Client: My target is a transglycosylase SLT domain-containing protein from Sphingobium: MAWIGRIMALASIAAIGAIPFDVHAALAATGQQEERIGRCIKSAAGGSRWLERTLWGLRDQEGGQIGTVSKNRDGSEDLGPMQINSWWLTPIARAIQRDRDQVRTWLINDACFNVQAARWIFVEGLRTSKNYWVAVGVYHSPKAHRQQSYAALVAEKLSHRFGTRIFSQK

How does this starting minibinder sit on it? MKSYGDFMGIDKDELVEAAKEYSKETGESLEDLLENIDILFSEDWSSIPSEKLIYAFDKLEKVFDFAEKKK

Computed backbone of the complex, before any changes:
Amino acid sequence: MAWIGRIMALASIAAIGAIPFDVHAALAATGQQEERIGRCIKSAAGGSRWLERTLWGLRDQEGGQIGTVSKNRDGSEDLGPMQINSWWLTPIARAIQRDRDQVRTWLINDACFNVQAARWIFVEGLRTSKNYWVAVGVYHSPKAHRQQSYAALVAEKLSHRFGTRIFSQK
Amino acid sequence: MKSYGDFMGIDKDELVEAAKEYSKETGESLEDLLENIDILFSEDWSSIPSEKLIYAFDKLEKVFDFAEKKK
């Protein structure tokens, strides 16, 4: 299990003598994690191409890792590969009738549960906002100015991965 | 920038015309395509089951991609 997040963080953790540092092994392990997350994205999308692309856009923007907990200034946490905000623990626990602590554990450690949660959050955002890009922004923050900035970054990630013609903006 | 339009980049009339051509080329039901376009242009998504909303977006993407390839 990765101790902390990004491949850059893995290189930063290279404490001399405590953990064997091997750049090729670290890159391979990061690649295997990315492939696993990608399989979870495909599964969660259930054959829906736009939804699979959307989840990739969110993934590319968030960049989390399995096992990661990122502390936010407001006391909330962002959990796992898709960086699900801990605000969602209660709504998710209620929806699937499980303990909040169990949901937190799954969001941190279970890549496919984490990606399924991201799917659910995004689709709930669609239903309430009646707007795709608002739903993208709401995934990140309840604050409108942060939502617009985030949506723009996700749009850039989608364009990079899938080409500008997918979202044909001038 | 239209928030709704950013993903699609096409107005409803253009989408309907593209759906007619797509249906003719692929054999997909025009009635099904138009019903799903109407869902996405409806005033309230909150009462729409999630899977139905996802399906509507699936159909929209196919029509949109078809229209983009013709340009």

Consultant: Its fourth helix lays Leu53, Ile54 and Phe57 against the target's Trp50, Val123 and Leu126. Binder Glu51 pairs with target Arg119, and Glu61 and Asp65 with target Arg49. The preceding loop meets target Arg127 and Lys130. All structures and binding effects here come from calculation, not experiment.

Client: What does Gly9Leu+Ser46His do?

Consultant: The predicted effect is strongly negative, and no reliable binding arrangement emerges. Both are loop positions: Gly9 has no lasting target contact, while Ser46 hydrogen-bonds to target Arg127 through its backbone. Either mutation could be responsible.

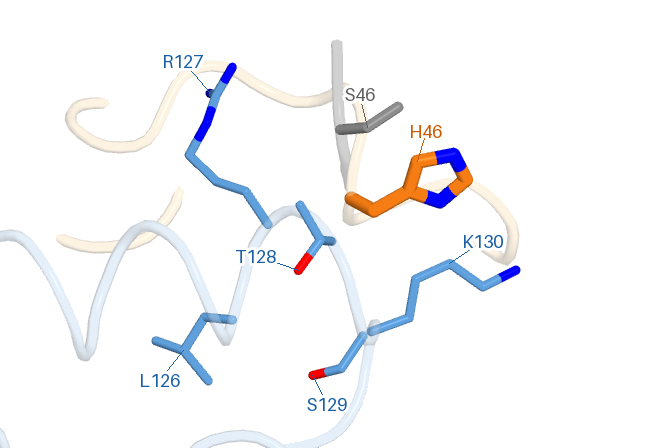
Ser46His overlaid near target Arg127 and Lys130, with the old side chain gray, the new orange and the target blue. The close-ups each come from a single predicted structure, whose polar contacts are dashed; only those that persist from model to model count as bonds in the text.

Client: And Phe64Tyr?

Consultant: It is expected to be a stronger binder and becomes the template, which later steps build on and are compared with. In helix 4, Phe64 rests on target Ile166. Tyrosine rests on target Phe167 and hydrogen-bonds to the Ser168 backbone, so its hydroxyl plausibly adds a polar anchor.

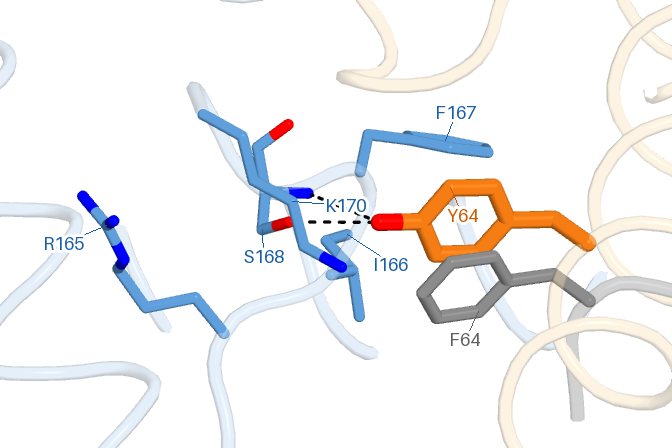
Phe64Tyr beside target Ile166, Phe167 and Ser168.

Client: What about Ile48Ala?

Consultant: Expect a much weaker binder, with no dependable placement. This loop residue bonds to target Arg127 through its backbone, which alanine also has, so the larger side chain may be supporting the loop's shape.

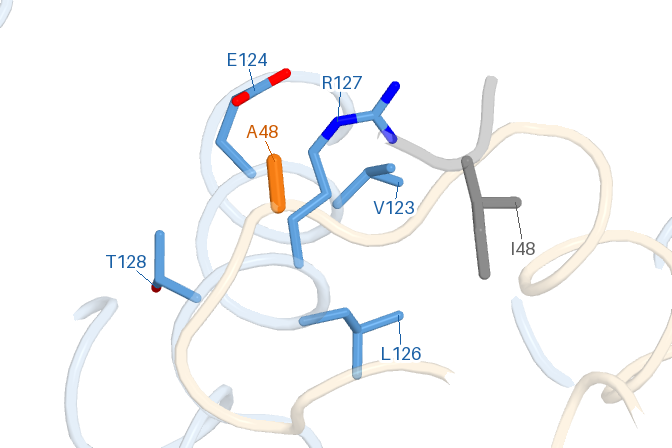
Ile48Ala overlaid near target Val123 and Arg127.

Client: Asp44Asn+Pro49Tyr?

Consultant: The predicted effect is strongly negative, leaving the binder's position uncertain. These loop residues only graze target Lys130 and Arg127, respectively. Losing a charge or proline's rigidity could matter, but this step cannot separate them.

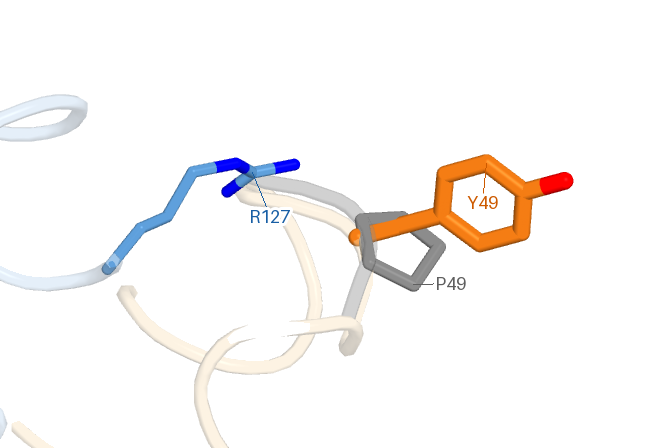
Pro49Tyr overlaid beside target Arg127.

Client: How does Lys2Leu fare?

Consultant: It is expected to be a weaker binder. Lys2, near the chain's start, has no stable target contact, and leucine merely brushes target Trp133 and Gln169. Meanwhile, binder Ile54 loses its backbone hydrogen bond to target Trp50.

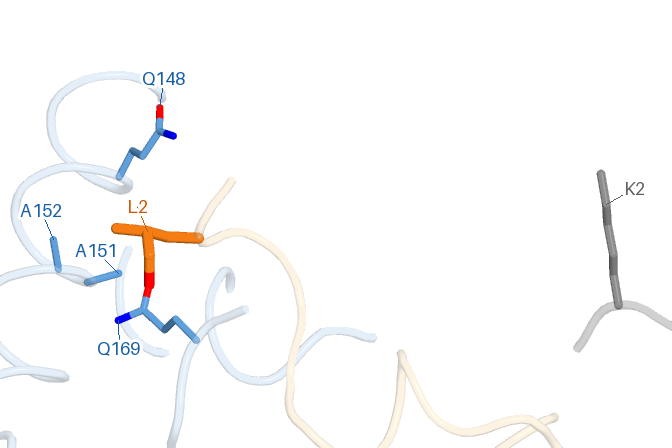
Lys2Leu near target Gln148 and Gln169.

Client: And Leu60Phe?

Consultant: The predicted effect is positive, making this the new template. Both side chains lie against target Phe167 from helix 4, but an aromatic ring may fit it better. Binder Tyr64 also gains a hydrogen bond to that residue's backbone.

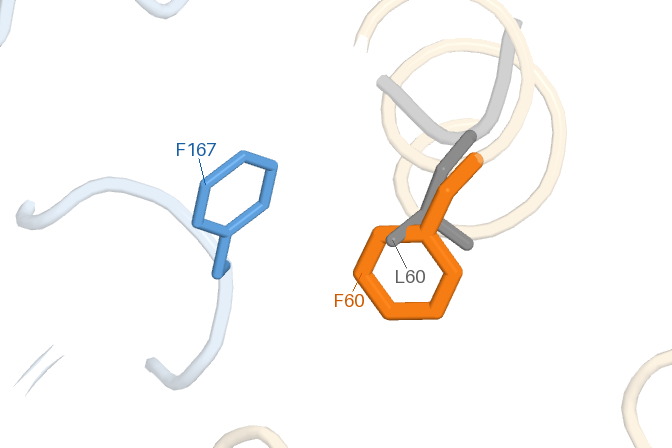
Leu60Phe beside target Phe167.

Client: What happens with Asp6Glu+Glu51Leu?

Consultant: A far weaker binder is expected, without a credible docked position. Asp6 in helix 1 has no regular target partner, whereas Glu51 forms a salt bridge with target Arg119. Leucine cannot, making it the likelier, though unproven, cause.

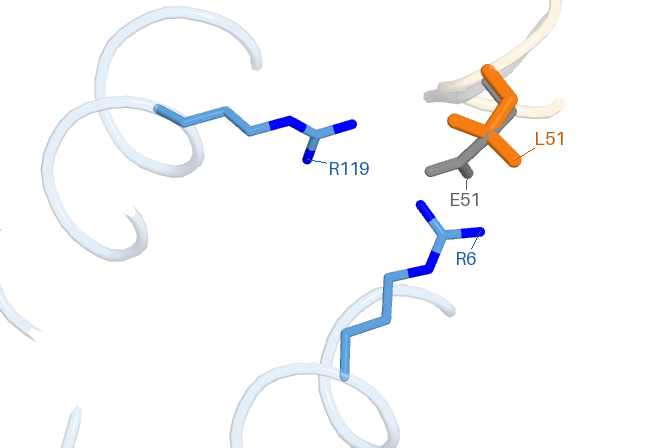
Glu51Leu overlaid near target Arg6 and Arg119.

Client: Phe7Tyr+Phe41Gln?

Consultant: The predicted effect is negative. In helix 1, Phe7 only skims target Tyr132, while tyrosine lies against target Trp133 and Gln169, hydrogen-bonding to the latter. Position 41 in helix 3 stays out of steady contact. The added contacts don't explain the result; losing Phe41 might disturb the binder's own packing.

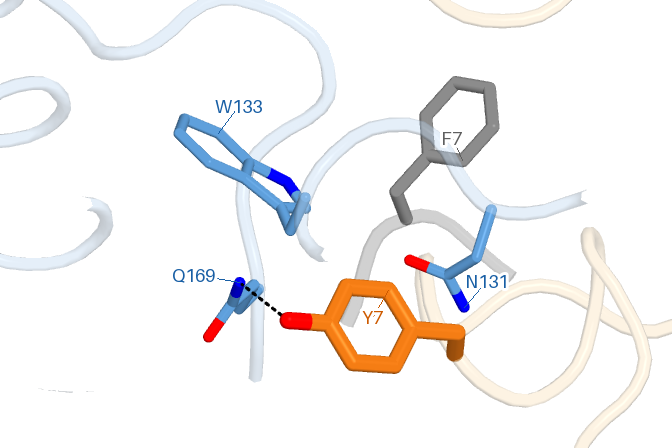
Phe7Tyr near target Trp133 and Gln169.

Client: And Ser3Thr+Phe7Ser?

Consultant: This is expected to be a much weaker binder. Loop position 3 engages the target in neither form. Ser7 hydrogen-bonds to target Asn131, but binder Tyr64 loses its bond to the target's Phe167 backbone. Removing the ring may loosen this region, though neither mutation is isolated.

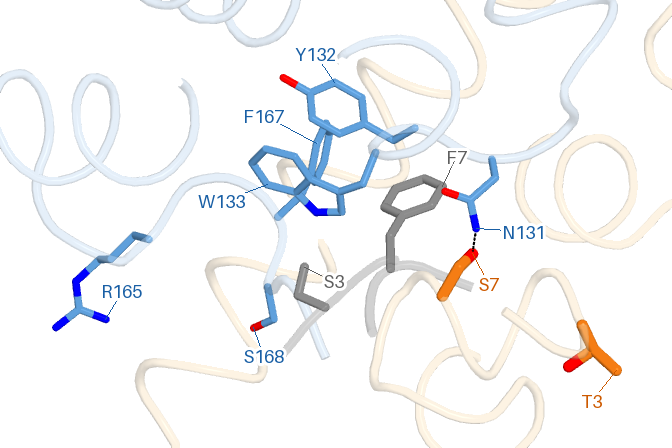
Ser3Thr+Phe7Ser near target Asn131, Tyr132 and Phe167.

Client: What about Asp44Tyr?

Consultant: Its predicted effect is strongly negative. Either residue only brushes target Lys130. The binder's Tyr4, Phe7 and Met8 gain contacts, but Ser50 loses its hydrogen bond to target Arg127, and Phe57 leaves target Phe167. Aspartate may help organize the loop, which would also fit the step containing Asp44Asn.

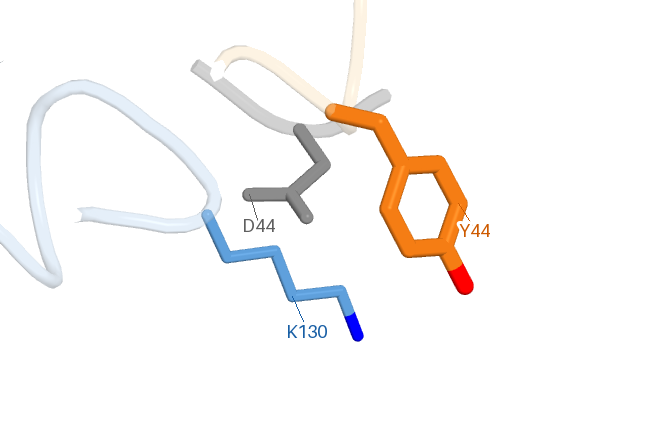
Asp44Tyr beside target Lys130.

Client: How about Met1Gln+Ser50Asp?

Consultant: A stronger binder is expected, and the template takes both mutations. Position 1 gives up its contact with target Gln148. In helix 4, Ser50's hydrogen bond to target Arg127 becomes a salt bridge, and Asp50 also touches target Val123. That pairing may outweigh repulsion from nearby target Glu124. Binder Met8 and Leu53 gain packing against target Phe167 and Arg127, respectively.

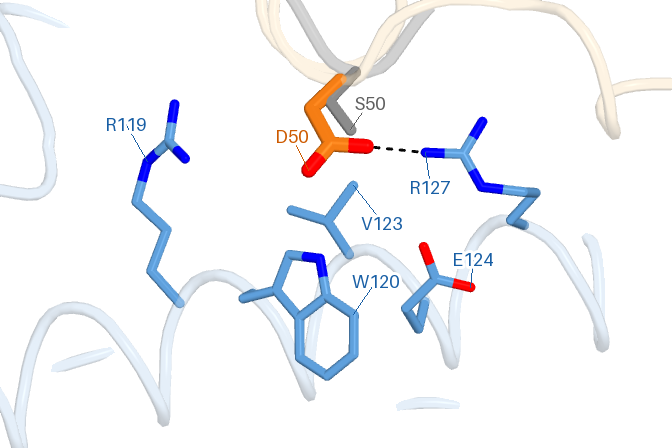
Ser50Asp among target Val123, Glu124 and Arg127.

Client: Gly5Leu+Asp32Tyr?

Consultant: The predicted effect is negative. Position 32 in helix 3 has no steady target contact either way. Unlike glycine, Leu5 in helix 1 reaches target Trp50 and Tyr132, but the binder shifts, and its Met8, Phe57 and Phe60 all leave target Phe167.

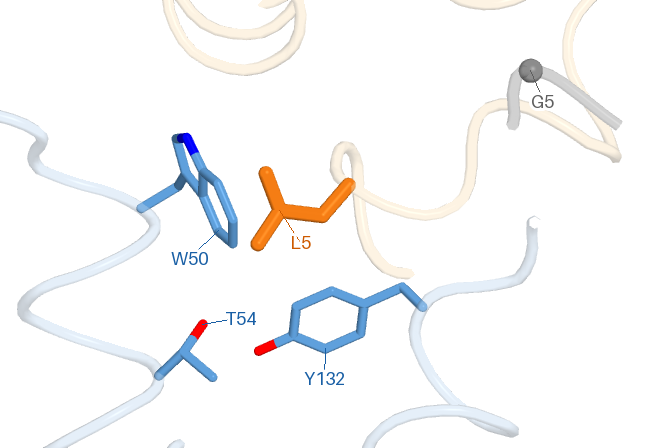
Gly5Leu near target Trp50 and Tyr132.

Client: And Ser42Asp?

Consultant: The predicted effect is neutral, so the template stays. Both loop residues bond to target Lys130 through their backbone, and the added charge finds no partner.

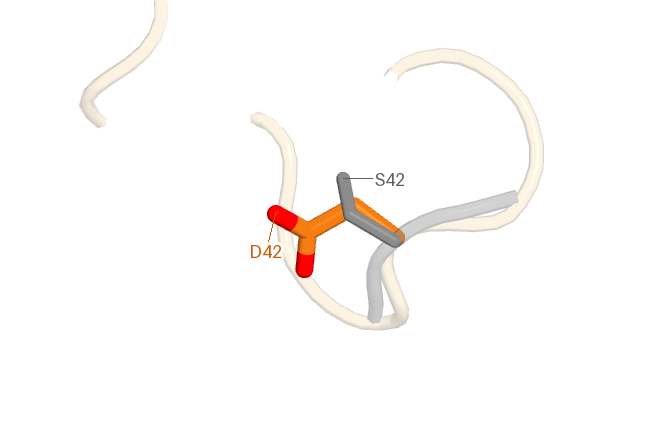
Ser42Asp, with no target residue close enough to show.

Client: What does Glu61Arg+Asp65Glu do?

Consultant: It is expected to be a far weaker binder, with no trustworthy placement. Both original acids pair with target Arg49, and Glu61 also bonds to the target's Trp50 backbone. Arginine would bring like charges together, the probable problem, although the longer Glu65 may contribute.

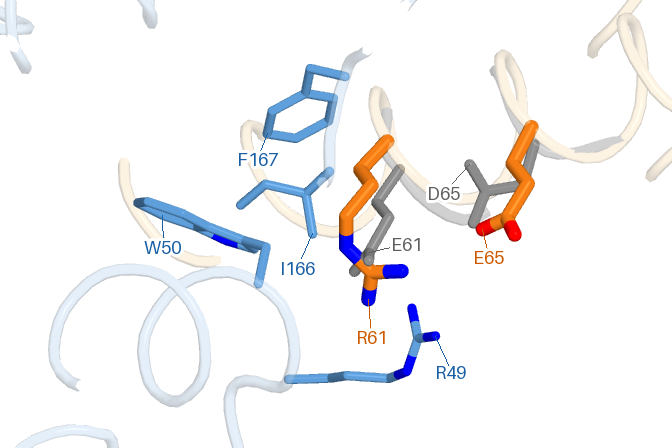
Glu61Arg+Asp65Glu overlaid near target Arg49 and Trp50.

Client: What about Gln1Met?

Consultant: Predicted binding is essentially unchanged, and the template keeps glutamine. Gln1 has no lasting contact, and methionine just grazes target Asn131. This reversal points to Ser50Asp as the source of the earlier gain.

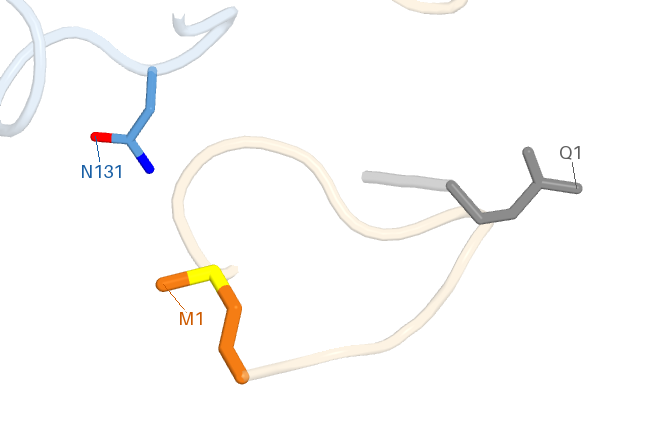
Gln1Met near target Asn131.

Client: Lys2Leu+Gly5Leu?

Consultant: Expect a weaker binder. Where neither position had steady contacts, Leu2 meets target Trp133, Ala155 and Phe167, and Leu5 meets target Trp50 and Tyr132. Again the binder shifts, taking Met8, Phe57 and Phe60 off target Phe167. Both shifted variants share Leu5, suggesting that its bulk displaces the binder.

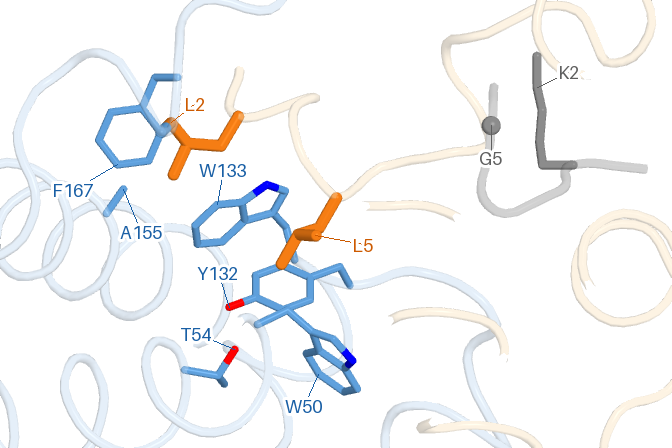
Lys2Leu+Gly5Leu near target Trp50, Tyr132, Trp133 and Phe167.

Client: And Ser42Trp?

Consultant: The predicted effect is strongly negative, with no convincing bound arrangement. Serine and aspartate both keep the backbone bond to target Lys130, so tryptophan may be too large for this loop.

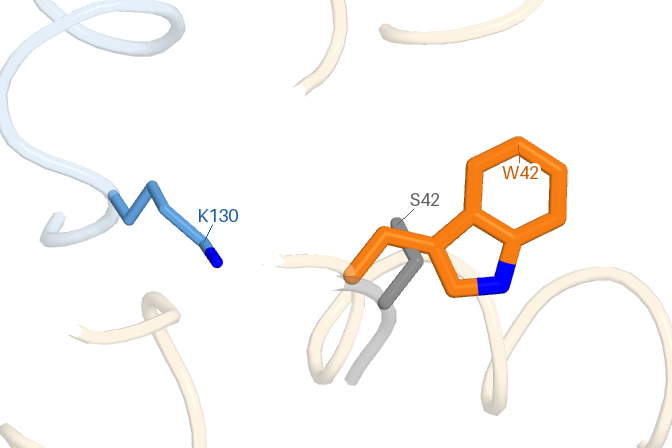
Ser42Trp overlaid near target Lys130.

Client: Which design comes out best?

Consultant: The template carrying Met1Gln+Ser50Asp+Leu60Phe+Phe64Tyr has a confidently modelled interface and is expected to be a much stronger binder than the start: QKSYGDFMGIDKDELVEAAKEYSKETGESLEDLLENIDILFSEDWSSIPDEKLIYAFDKFEKVYDFAEKKK

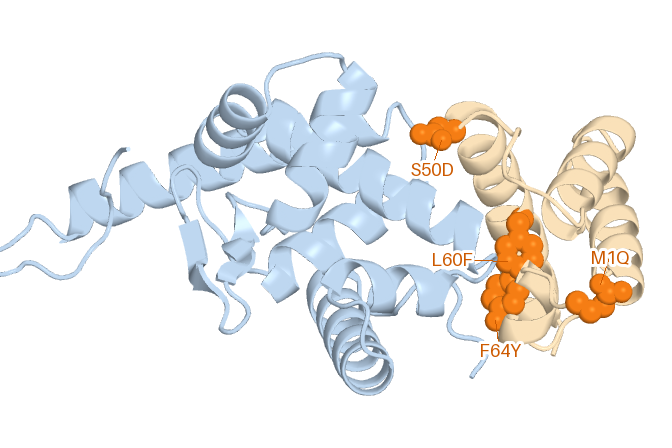
The final complex, with the target pale blue, the binder pale orange and the mutated side chains as orange spheres.

Client: So what does this target want?

Consultant: The predictions favor hydrophobic binder residues at 54 and 57 over target Trp50, Val123 and Leu126, with Phe60 and Tyr64 joining Phe57 around target Phe167. They favor acids facing the target's arginines: Asp50 at Arg127, Glu51 at Arg119, and Glu61 and Asp65 at Arg49. The binder loop along target Arg127 and Lys130 does best keeping Asp44, Trp45 and Ile48, with a small residue at 42. Avoid enlarging 42 or 44 to an aromatic ring, shrinking 48, removing those acids, or adding leucines at 2 and 5, where extra contacts come with the loss of existing ones.